A leucine lies exposed at the center of this binding site, a small hydrophobic foothold on a surface otherwise rich in charged and polar side chains. It belongs to the target, a TraR/DksA family transcriptional regulator from Pseudomonadota.

The target sequence is: MDPIEKLKRNLQNRKEELESRIKSINADISHQNQPLSNDWSEQAVERENDEVLEALGNASQKEIAQINLALKRIESGHYQTCENCAEPIPIKRLELIPHTIYCTRCAEEIESSGNAH

The binder is a nanobody (VHH), whose starting sequence is: EVQLLESGGGLVQPGGSLRLSCAASGFTIHDHAMSWVRQAPGKGPEWVSGLAAGGTTGYYADSVKGRFTISRDNSKNTLYLQMNSLRAEDTAVYYCARHTEYSDSDGSSYRGQGTLVTVSS

Predicted structure:
């Protein structure tokens, strides 16, 4: 299998996993299946759990955005081209961090300047 | 706190096998890029194997390809390295590493204390 096609499939599978996770989180936070308790101490635990779930959902949405950008770069033929310096991104870097848009040098420069996510 | 604890190292004869474990706490191992990195006496760190976040396909340095297998058990939040057909050149301290989005494959963000593997006759 072409290494880029394998990476594209891995990105698509990861995106589907995260979308399913977000759907489950949204159902749990809205309490569609388990309404809030009338007991104040149980409601406090339920609200603390809701905050943890919201953070997980936000992280998942951020990763989906990164995956969508990487998939667009595959379609346009720019997946292996660093967005900052235009040099090739090594395939081994993409195998480990498939959503990256920078080569190692530029990624380190961006992190040092405080623009990293 | 993020913690990584490697275990399973020891003394083994050439041609032998070992299975290394890395128990993770403070984060979900499935959601991060993970690697094994080794450092032989007097040498710099060498990337051995890795998995992308959410991935099931292991990637390997050429020096270990076909002999080592990386895997993950999400129910135990644990990363594994199955090492077969061990050679004297595999003698090193082995580290489990979690990568950041911007780090190289050297695992610079988080490492455990390591586990020593000695391959000697």
């Amino acid at each position: 299998m072409d290494p880029i096609e394998k990476l594209k499939r891995n990105l698509q599978n990861r995106k589907e996993e995260l979308e399913s996770r977000i759907k489950s989180i949204n159902a749990d936070i809205s309490h569609q299946n388990q309404p809030l308790s009338n007991d104040w101490s149980e409601q406090a635990v339920e609200r603390e759990n809701d905050e943890v779930l919201e953070a997980l959902g936000n992280a998942s949405q951020k990763e989906i955005a990164q995956i969508n950008l990487a998939l667009k770069r595959i379609e346009s033929g720019h997946y292996q081209t660093c967005e900052n310096c235009a040099e090739p991104i090594p395939i081994k870097r993409l195998e480990l961090i498939p959503h990256t848009i920078y080569c190692t040098r530029c990624a380190e420069e961006i992190e040092s300047s405080g623009n990293a996510h | 706190e993020v913690q990584l604890l490697e275990s399973g190292g020891g003394l083994v004869q050439p041609g032998g096998s070992l299975r290394l474990s890395c128990a993770a706490s403070g984060f979900t191992i499935h959601d991060h890029a993970m690697s094994w990195v080794r450092q032989a006496p007097g040498k710099g760190p060498e990337w051995v194997s890795g998995l992308a976040a959410g991935g099931t396909t292991g990637y390997y340095a050429d020096s270990v390809k076909g002999r080592f297998t990386i895997s993950r058990d999400n129910s135990k939040n644990t990363l594994y390295l199955q090492m077969n057909s061990l050679r004297a050149e595999d003698t090193a301290v082995y580290y489990c590493a979690r990568h950041t989005e911007y780090s190289d494959s050297d695992g610079s963000s988080y490492r455990g204390q390591g586990t020593l593997v000695t391959v000697s006759s």

All structures here are modeled, and every verdict on binding is a prediction drawn from them rather than a measurement. Residues are numbered sequentially along each chain, not by an antibody scheme.

That central leucine is the target's L96. In the starting design, the binder's A52 and H99 rest against it, while CDR1, the first of the nanobody's three binding loops, faces the target's R14, E17 and R21. Each variant is compared with the working design, meaning the best one so far.

## Position 50 in CDR2

What happens when G50N puts an amide where there was no side chain? Predicted binding is weaker. The binder's G50 only grazes the target's L96, and with asparagine the model finds no reliable placement for the nanobody. There may be little room for a polar group beside that leucine. The working design keeps its glycine.

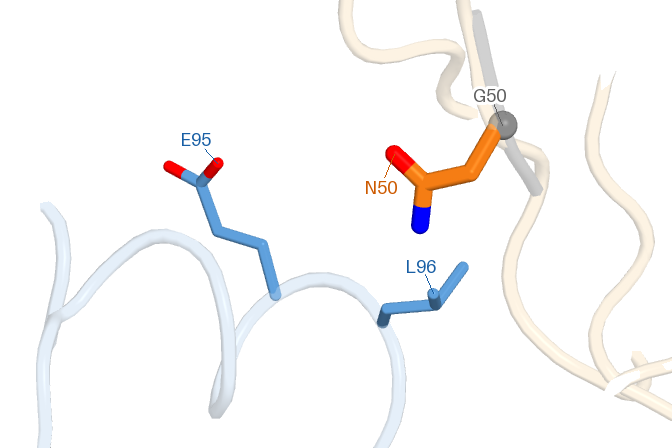
G50N is laid onto the earlier pose near target E95 and L96, with the old residue in gray, the new in orange and the target's in blue. Throughout, dashed lines are the polar contacts of just the one model drawn; the text follows the consensus of the predictions, so the two can differ.

## Position 101 in CDR3

Can a hydrophobic side chain stand in for an acid, as in E101L? The calculation disfavors it. The binder's E101 forms a hydrogen bond with the target's Q66, which a leucine side chain cannot do. Losing that bond is a plausible cause, though the variant's pose is too uncertain to confirm it. Glutamate stays.

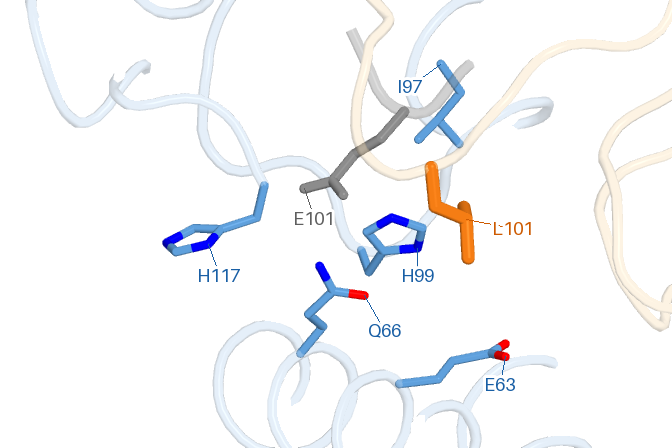
E101L is overlaid on the earlier pose among target E63, Q66, I97, H99 and H117.

## Position 54 in CDR2

How does the loop respond to the branched side chain of G54I? The mutation is predicted to diminish binding and is set aside. The binder's G54 lies just within reach of the target's R14 and E17, whereas the variant has no dependable pose. Isoleucine may crowd these charged neighbors or restrict a backbone that needs glycine's freedom.

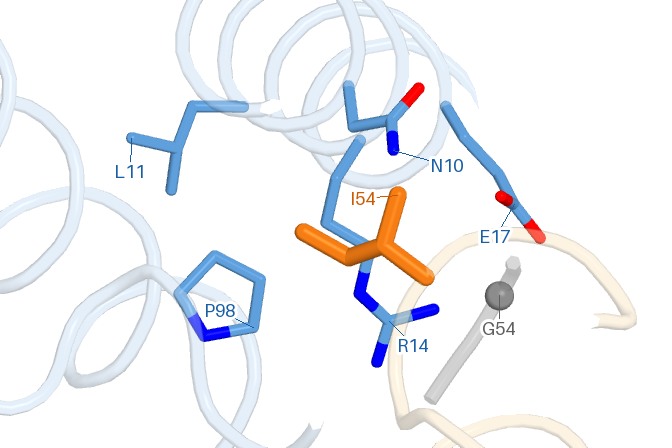
G54I is shown with target N10, L11, R14, E17 and P98.

## Position 31 in CDR1

What comes of exchanging a charge for an aromatic ring with D31Y? Predicted affinity is lower. The binder's D31 makes salt bridges with the target's R14 and R21, although it also sits near the like charge of target E17. Tyrosine removes attraction and repulsion together, and no convincing pose emerges. The attraction seems to matter more, and D31 remains.

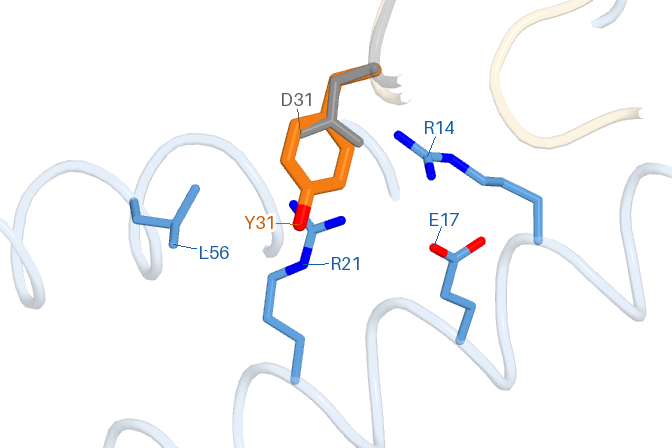
D31Y is placed on the earlier pose beside target R14, E17, R21 and L56.

## Position 105 in CDR3

Does it matter if one polar side chain gives way to a longer one, as in S105Q? Yes, the mutation is predicted to boost binding greatly. The binder's S105 has no lasting contact with the target, but glutamine hydrogen-bonds to the backbone of target K92 and lies against target L96.

Elsewhere, the binder's T100 gains a hydrogen bond to target E111, and the backbone of the binder's Y102 gains one to target R93. Glutamine appears to span a gap that serine cannot, perhaps settling the rest of CDR3 as it does so. S105Q joins the working design.

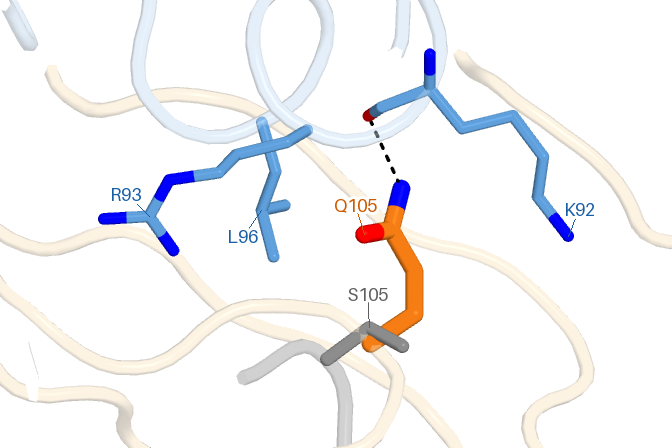
S105Q appears with target K92, R93 and L96.

## Position 52 in CDR2

Is more hydrophobic surface useful in A52F? The mutation is predicted to be damaging. The binder's A52 nestles against the target's L96 and P98. With phenylalanine, the nanobody adopts a different pose, in which the ring meets target N49, V52 and L53. The original spot probably fits a methyl group but not a ring, and alanine is retained.

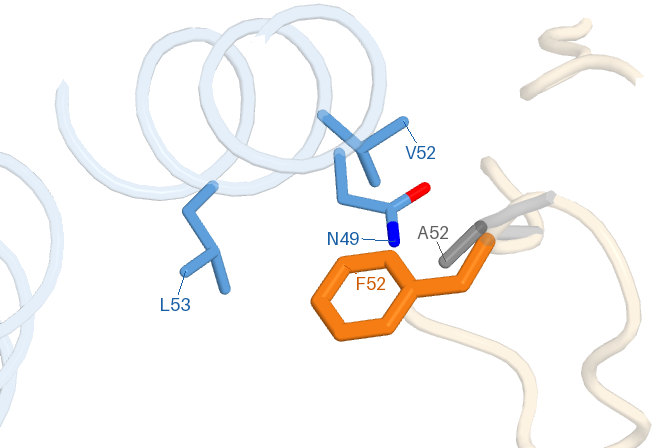
A52F is shown with the old binder laid onto the new pose, near target N49, V52 and L53.

## Position 51 in CDR2

What if L51G removes a side chain altogether? It is predicted to be tolerated, with about the same standing as the working design. Leucine and glycine alike only brush the target's L96. The binder's T100 loses its hydrogen bond and packing with target E111, and its Y102 comes away from target I110, so the contacts do not explain the even result. With no gain, L51 stays.

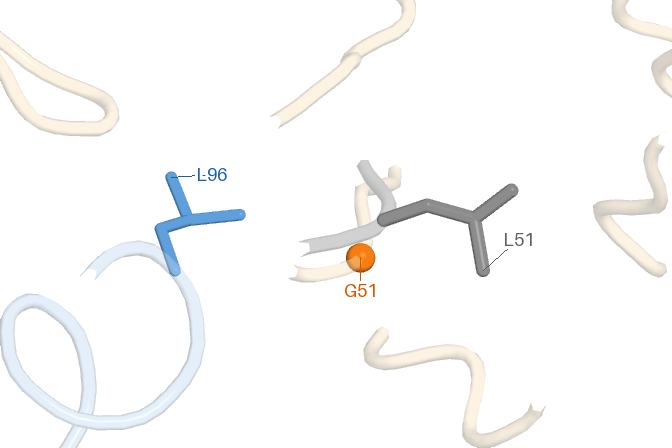
L51G is drawn next to target L96.

## Proline at 101

How does CDR3 take to the rigid ring of E101P? Predicted binding is much weaker. In the current working design, the binder's E101 only skims the target's K62, Q66, I97 and H99, so lost contacts hardly account for so large a drop. The variant cannot be placed reliably, possibly because proline constrains the backbone and distorts the loop. It is not carried forward.

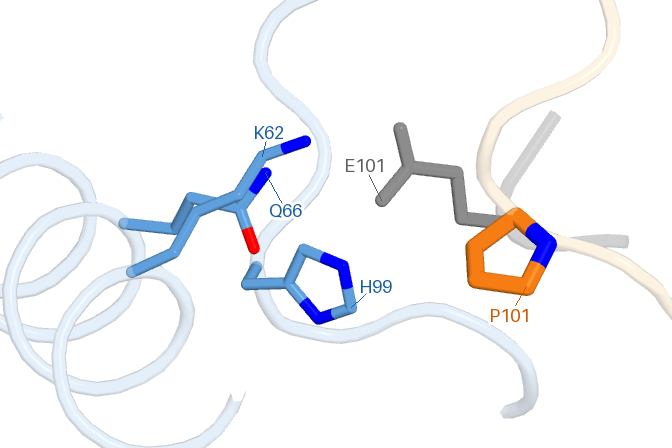
E101P is superimposed on the earlier pose with target K62, Q66 and H99.

## Position 57 in CDR2

Does trimming a methyl group with T57S make a difference? Predicted affinity is essentially unchanged. The binder's T57 leans on the target's K6, while serine keeps no consistent contact. That packing by itself seems to contribute little. The working design continues with threonine.

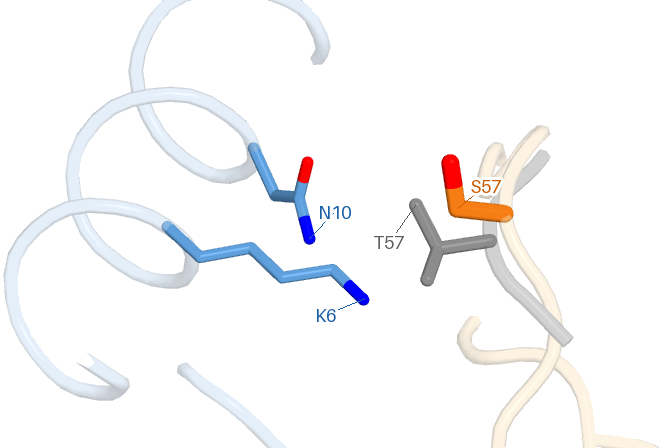
T57S is shown beside target K6 and N10.

## Valine at 57

And what of T57V, which keeps threonine's shape but swaps its hydroxyl for a methyl? This variant is disfavored by the calculation and is dropped. Valine still rests against the target's K6, but the binder's Q105 loses its packing against target L96. Since serine is tolerated, polarity at position 57 appears to count for more than shape, although the link to the change in CDR3 is unclear.

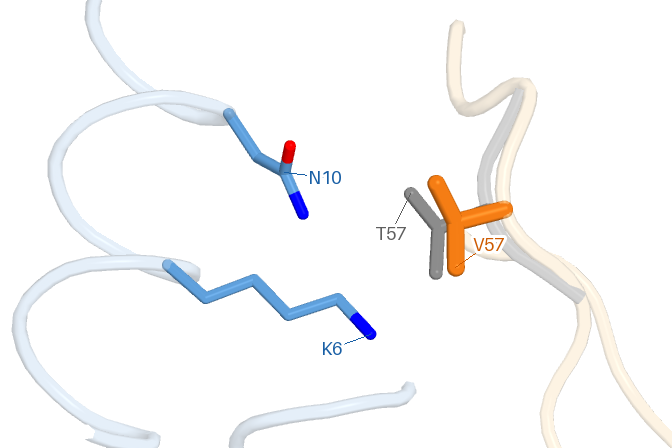
T57V is pictured with target K6 and N10.

## Position 53 in CDR2

What does the largest side chain do here, in A53W? It is predicted to be severely damaging. The binder's A53 makes only glancing contact with the target's R14 and L96, and tryptophan leaves the model without a trustworthy pose. Light contact need not mean spare room, and the indole ring probably cannot fit between the partners. Alanine stays.

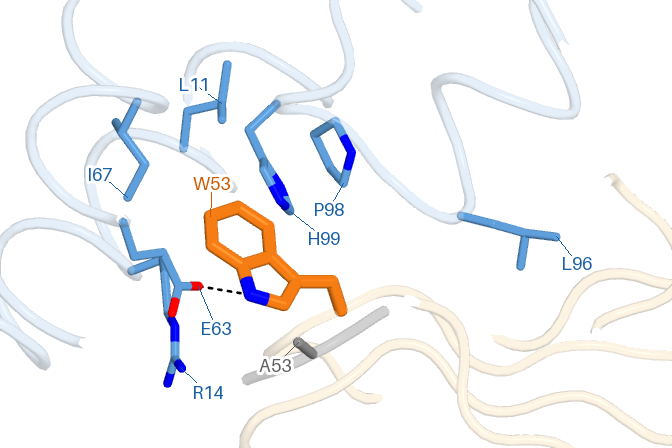
A53W is drawn among target L11, R14, E63, I67, L96, P98 and H99.

## Asparagine at 54

Would a polar residue that is common in turns suit the loop, as in G54N? Predicted affinity is far lower. In place of glycine's faint contact with the target's R14 and E17, there is no well-defined complex. Both a hydrophobic and a polar replacement are now disfavored, which suggests a need for glycine's small size or flexibility. G54 is kept.

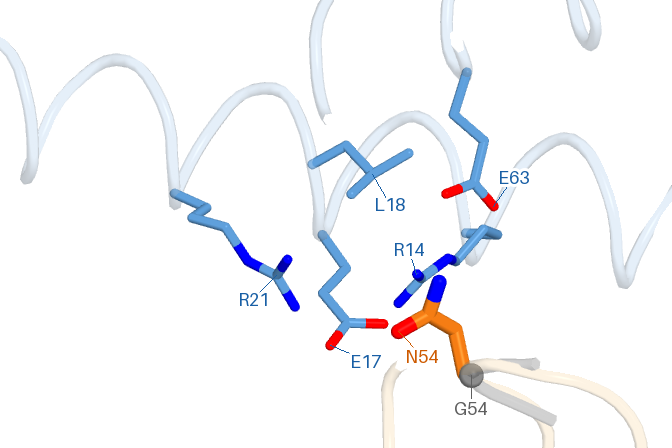
G54N is laid onto the earlier pose near target R14, E17, L18, R21 and E63.

## Position 59 in CDR2

How does a positive charge compare with an aromatic ring in Y59K? The calculation strongly disfavors it. The binder's Y59 lies against the target's E95, so one might expect lysine to form a salt bridge, but the variant yields no credible pose. A flexible chain may be a poor substitute for the broad face of the ring, and tyrosine remains.

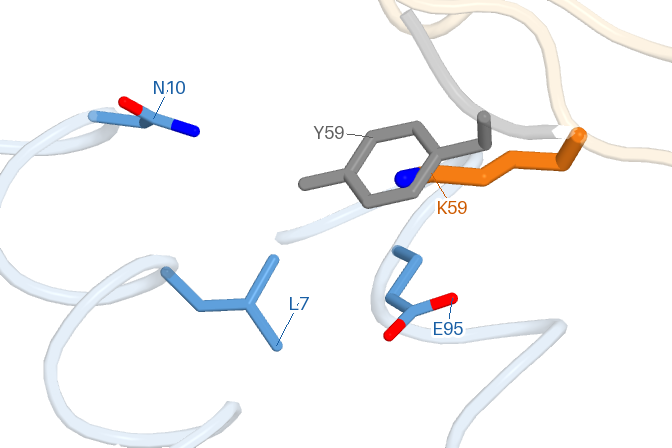
Y59K appears alongside target L7, N10 and E95.

## Histidine at 59

Will a smaller ring serve, as in Y59H? This mutation is predicted to diminish binding sharply. Tyrosine's packing against the target's E95 again gives way to an uncertain placement. Together with the lysine result, this implies that the position depends on tyrosine's size and surface, which histidine does not reproduce. The working design is unchanged.

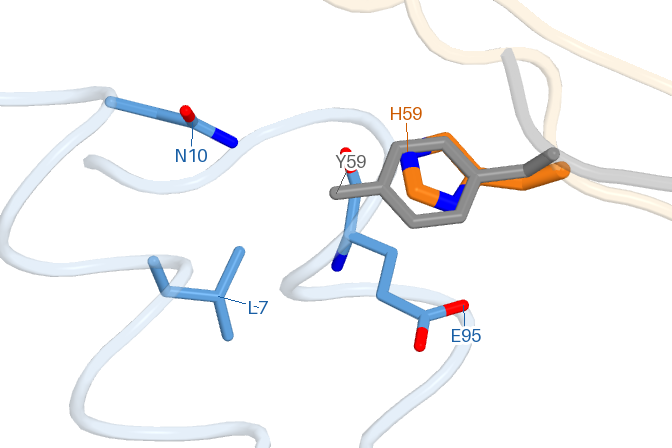
Y59H is shown with target L7, N10 and E95.

## Aspartate at 57

What follows when T57D brings a negative charge to CDR2? The mutation is predicted to be advantageous. Aspartate preserves the packing against the target's K6 and adds a hydrogen bond to target N10. The nearby lysine may welcome the charge, though this model shows no salt bridge between them.

A preference for polar groups would fit the whole series at this position: serine is tolerated, valine is disfavored, and a carboxylate, a good hydrogen-bond acceptor, is favored. T57D is carried forward, making the working design S105Q+T57D.

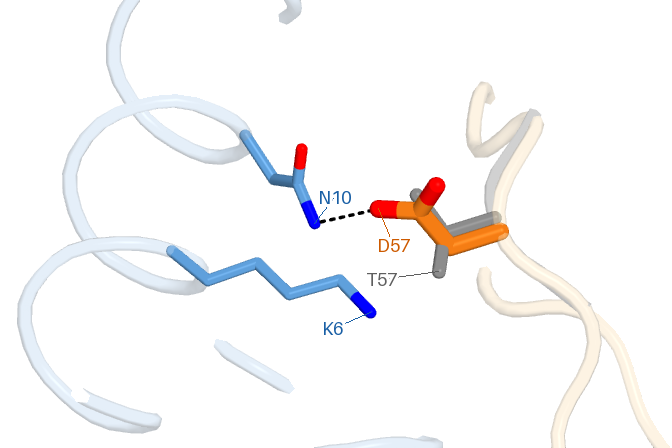
T57D is drawn beside target K6 and N10.

## Position 104 in CDR3

What if D104N removes a charge while keeping nearly the same shape? Predicted binding is weaker. The binder's D104 sits against the target's R93 and T104, with a salt bridge to the first and a hydrogen bond to the second. Asparagine instead touches and hydrogen-bonds to target E108.

Other contacts shift too. Target R93 now bonds to the backbone of the binder's E101 and S103 in place of Y102. The binder's D57 trades its bond to target N10 for a salt bridge with target K6, and its T100 loses the bond to target E111. The new contacts apparently fail to repay the losses, and D104 stays.

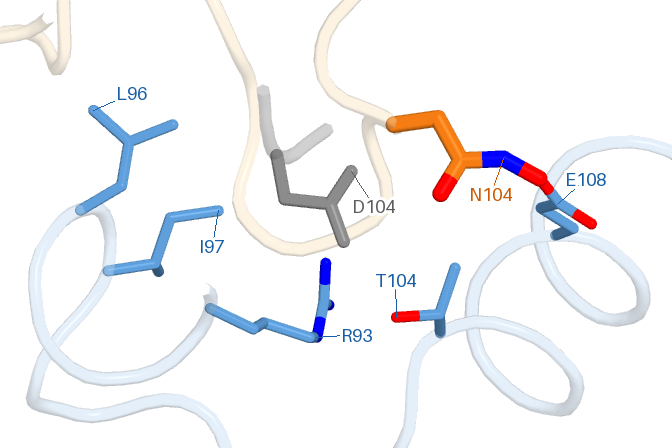
D104N is pictured among target R93, L96, I97, T104 and E108.

## Phenylalanine at 101

How does an aromatic ring fare in E101F? Predicted affinity is much lower. In this working design, the binder's E101 forms a salt bridge with the target's K62, whereas phenylalanine lies against target Q66 and H99. The binder's D57 again switches from bonding with target N10 to a salt bridge with K6, and its T100 loses the bond to target E111. The binder's Y102 leaves target A116 and meets the target's own Y102.

Leucine, proline and phenylalanine are all disfavored here, which suggests that this polar patch suits a flexible acid. E101 is retained.

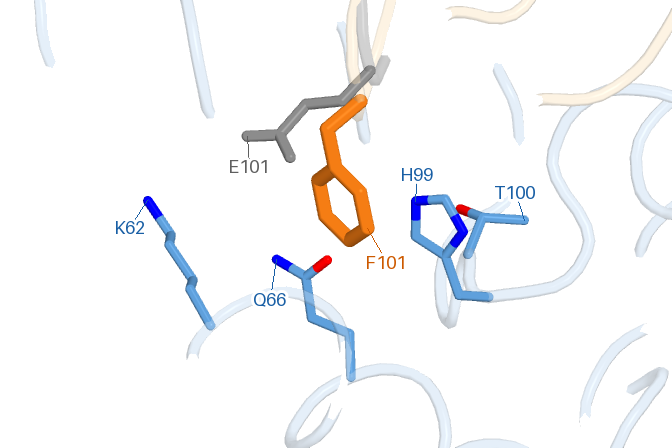
E101F is shown with target K62, Q66, H99 and T100.

## The resulting design

The best design overall is S105Q+T57D. Its predicted binding is far stronger than that of the start, and its interface is modeled with confidence.

Its sequence is: EVQLLESGGGLVQPGGSLRLSCAASGFTIHDHAMSWVRQAPGKGPEWVSGLAAGGTDGYYADSVKGRFTISRDNSKNTLYLQMNSLRAEDTAVYYCARHTEYSDQDGSSYRGQGTLVTVSS

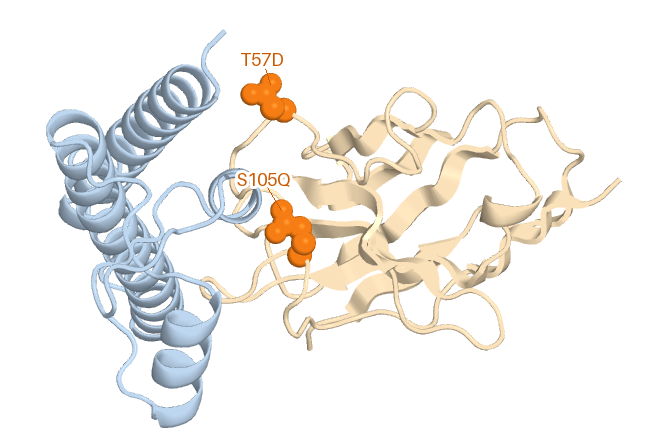
The whole complex is shown with the target in pale blue, the binder in pale orange and the side chains from S105Q+T57D as orange spheres.

## What this target wants

The predictions favor a close fit around the target's L96, supplied by the binder's A33, A52, H99 and Q105. At position 105, they favor a polar side chain long enough to reach the backbone of target K92. They also favor a full tyrosine ring at binder position 59, against target E95.

Around that center, the calculation prefers acids on the binder: D31 facing target R14 and R21, D57 facing K6 and N10, E101 facing K62, and D104 facing R93 and T104. The binder's H30, T100 and Y102 add modeled hydrogen bonds, with Y102 also covering the target's C-terminal stretch, though no variant tests these positions directly.

The changes to avoid, by these predictions, are added bulk at the glycines and alanines of binder positions 50, 52, 53 and 54, a hydrophobic residue at 57, lysine or histidine at 59, and the loss of the acids at 31, 101 and 104.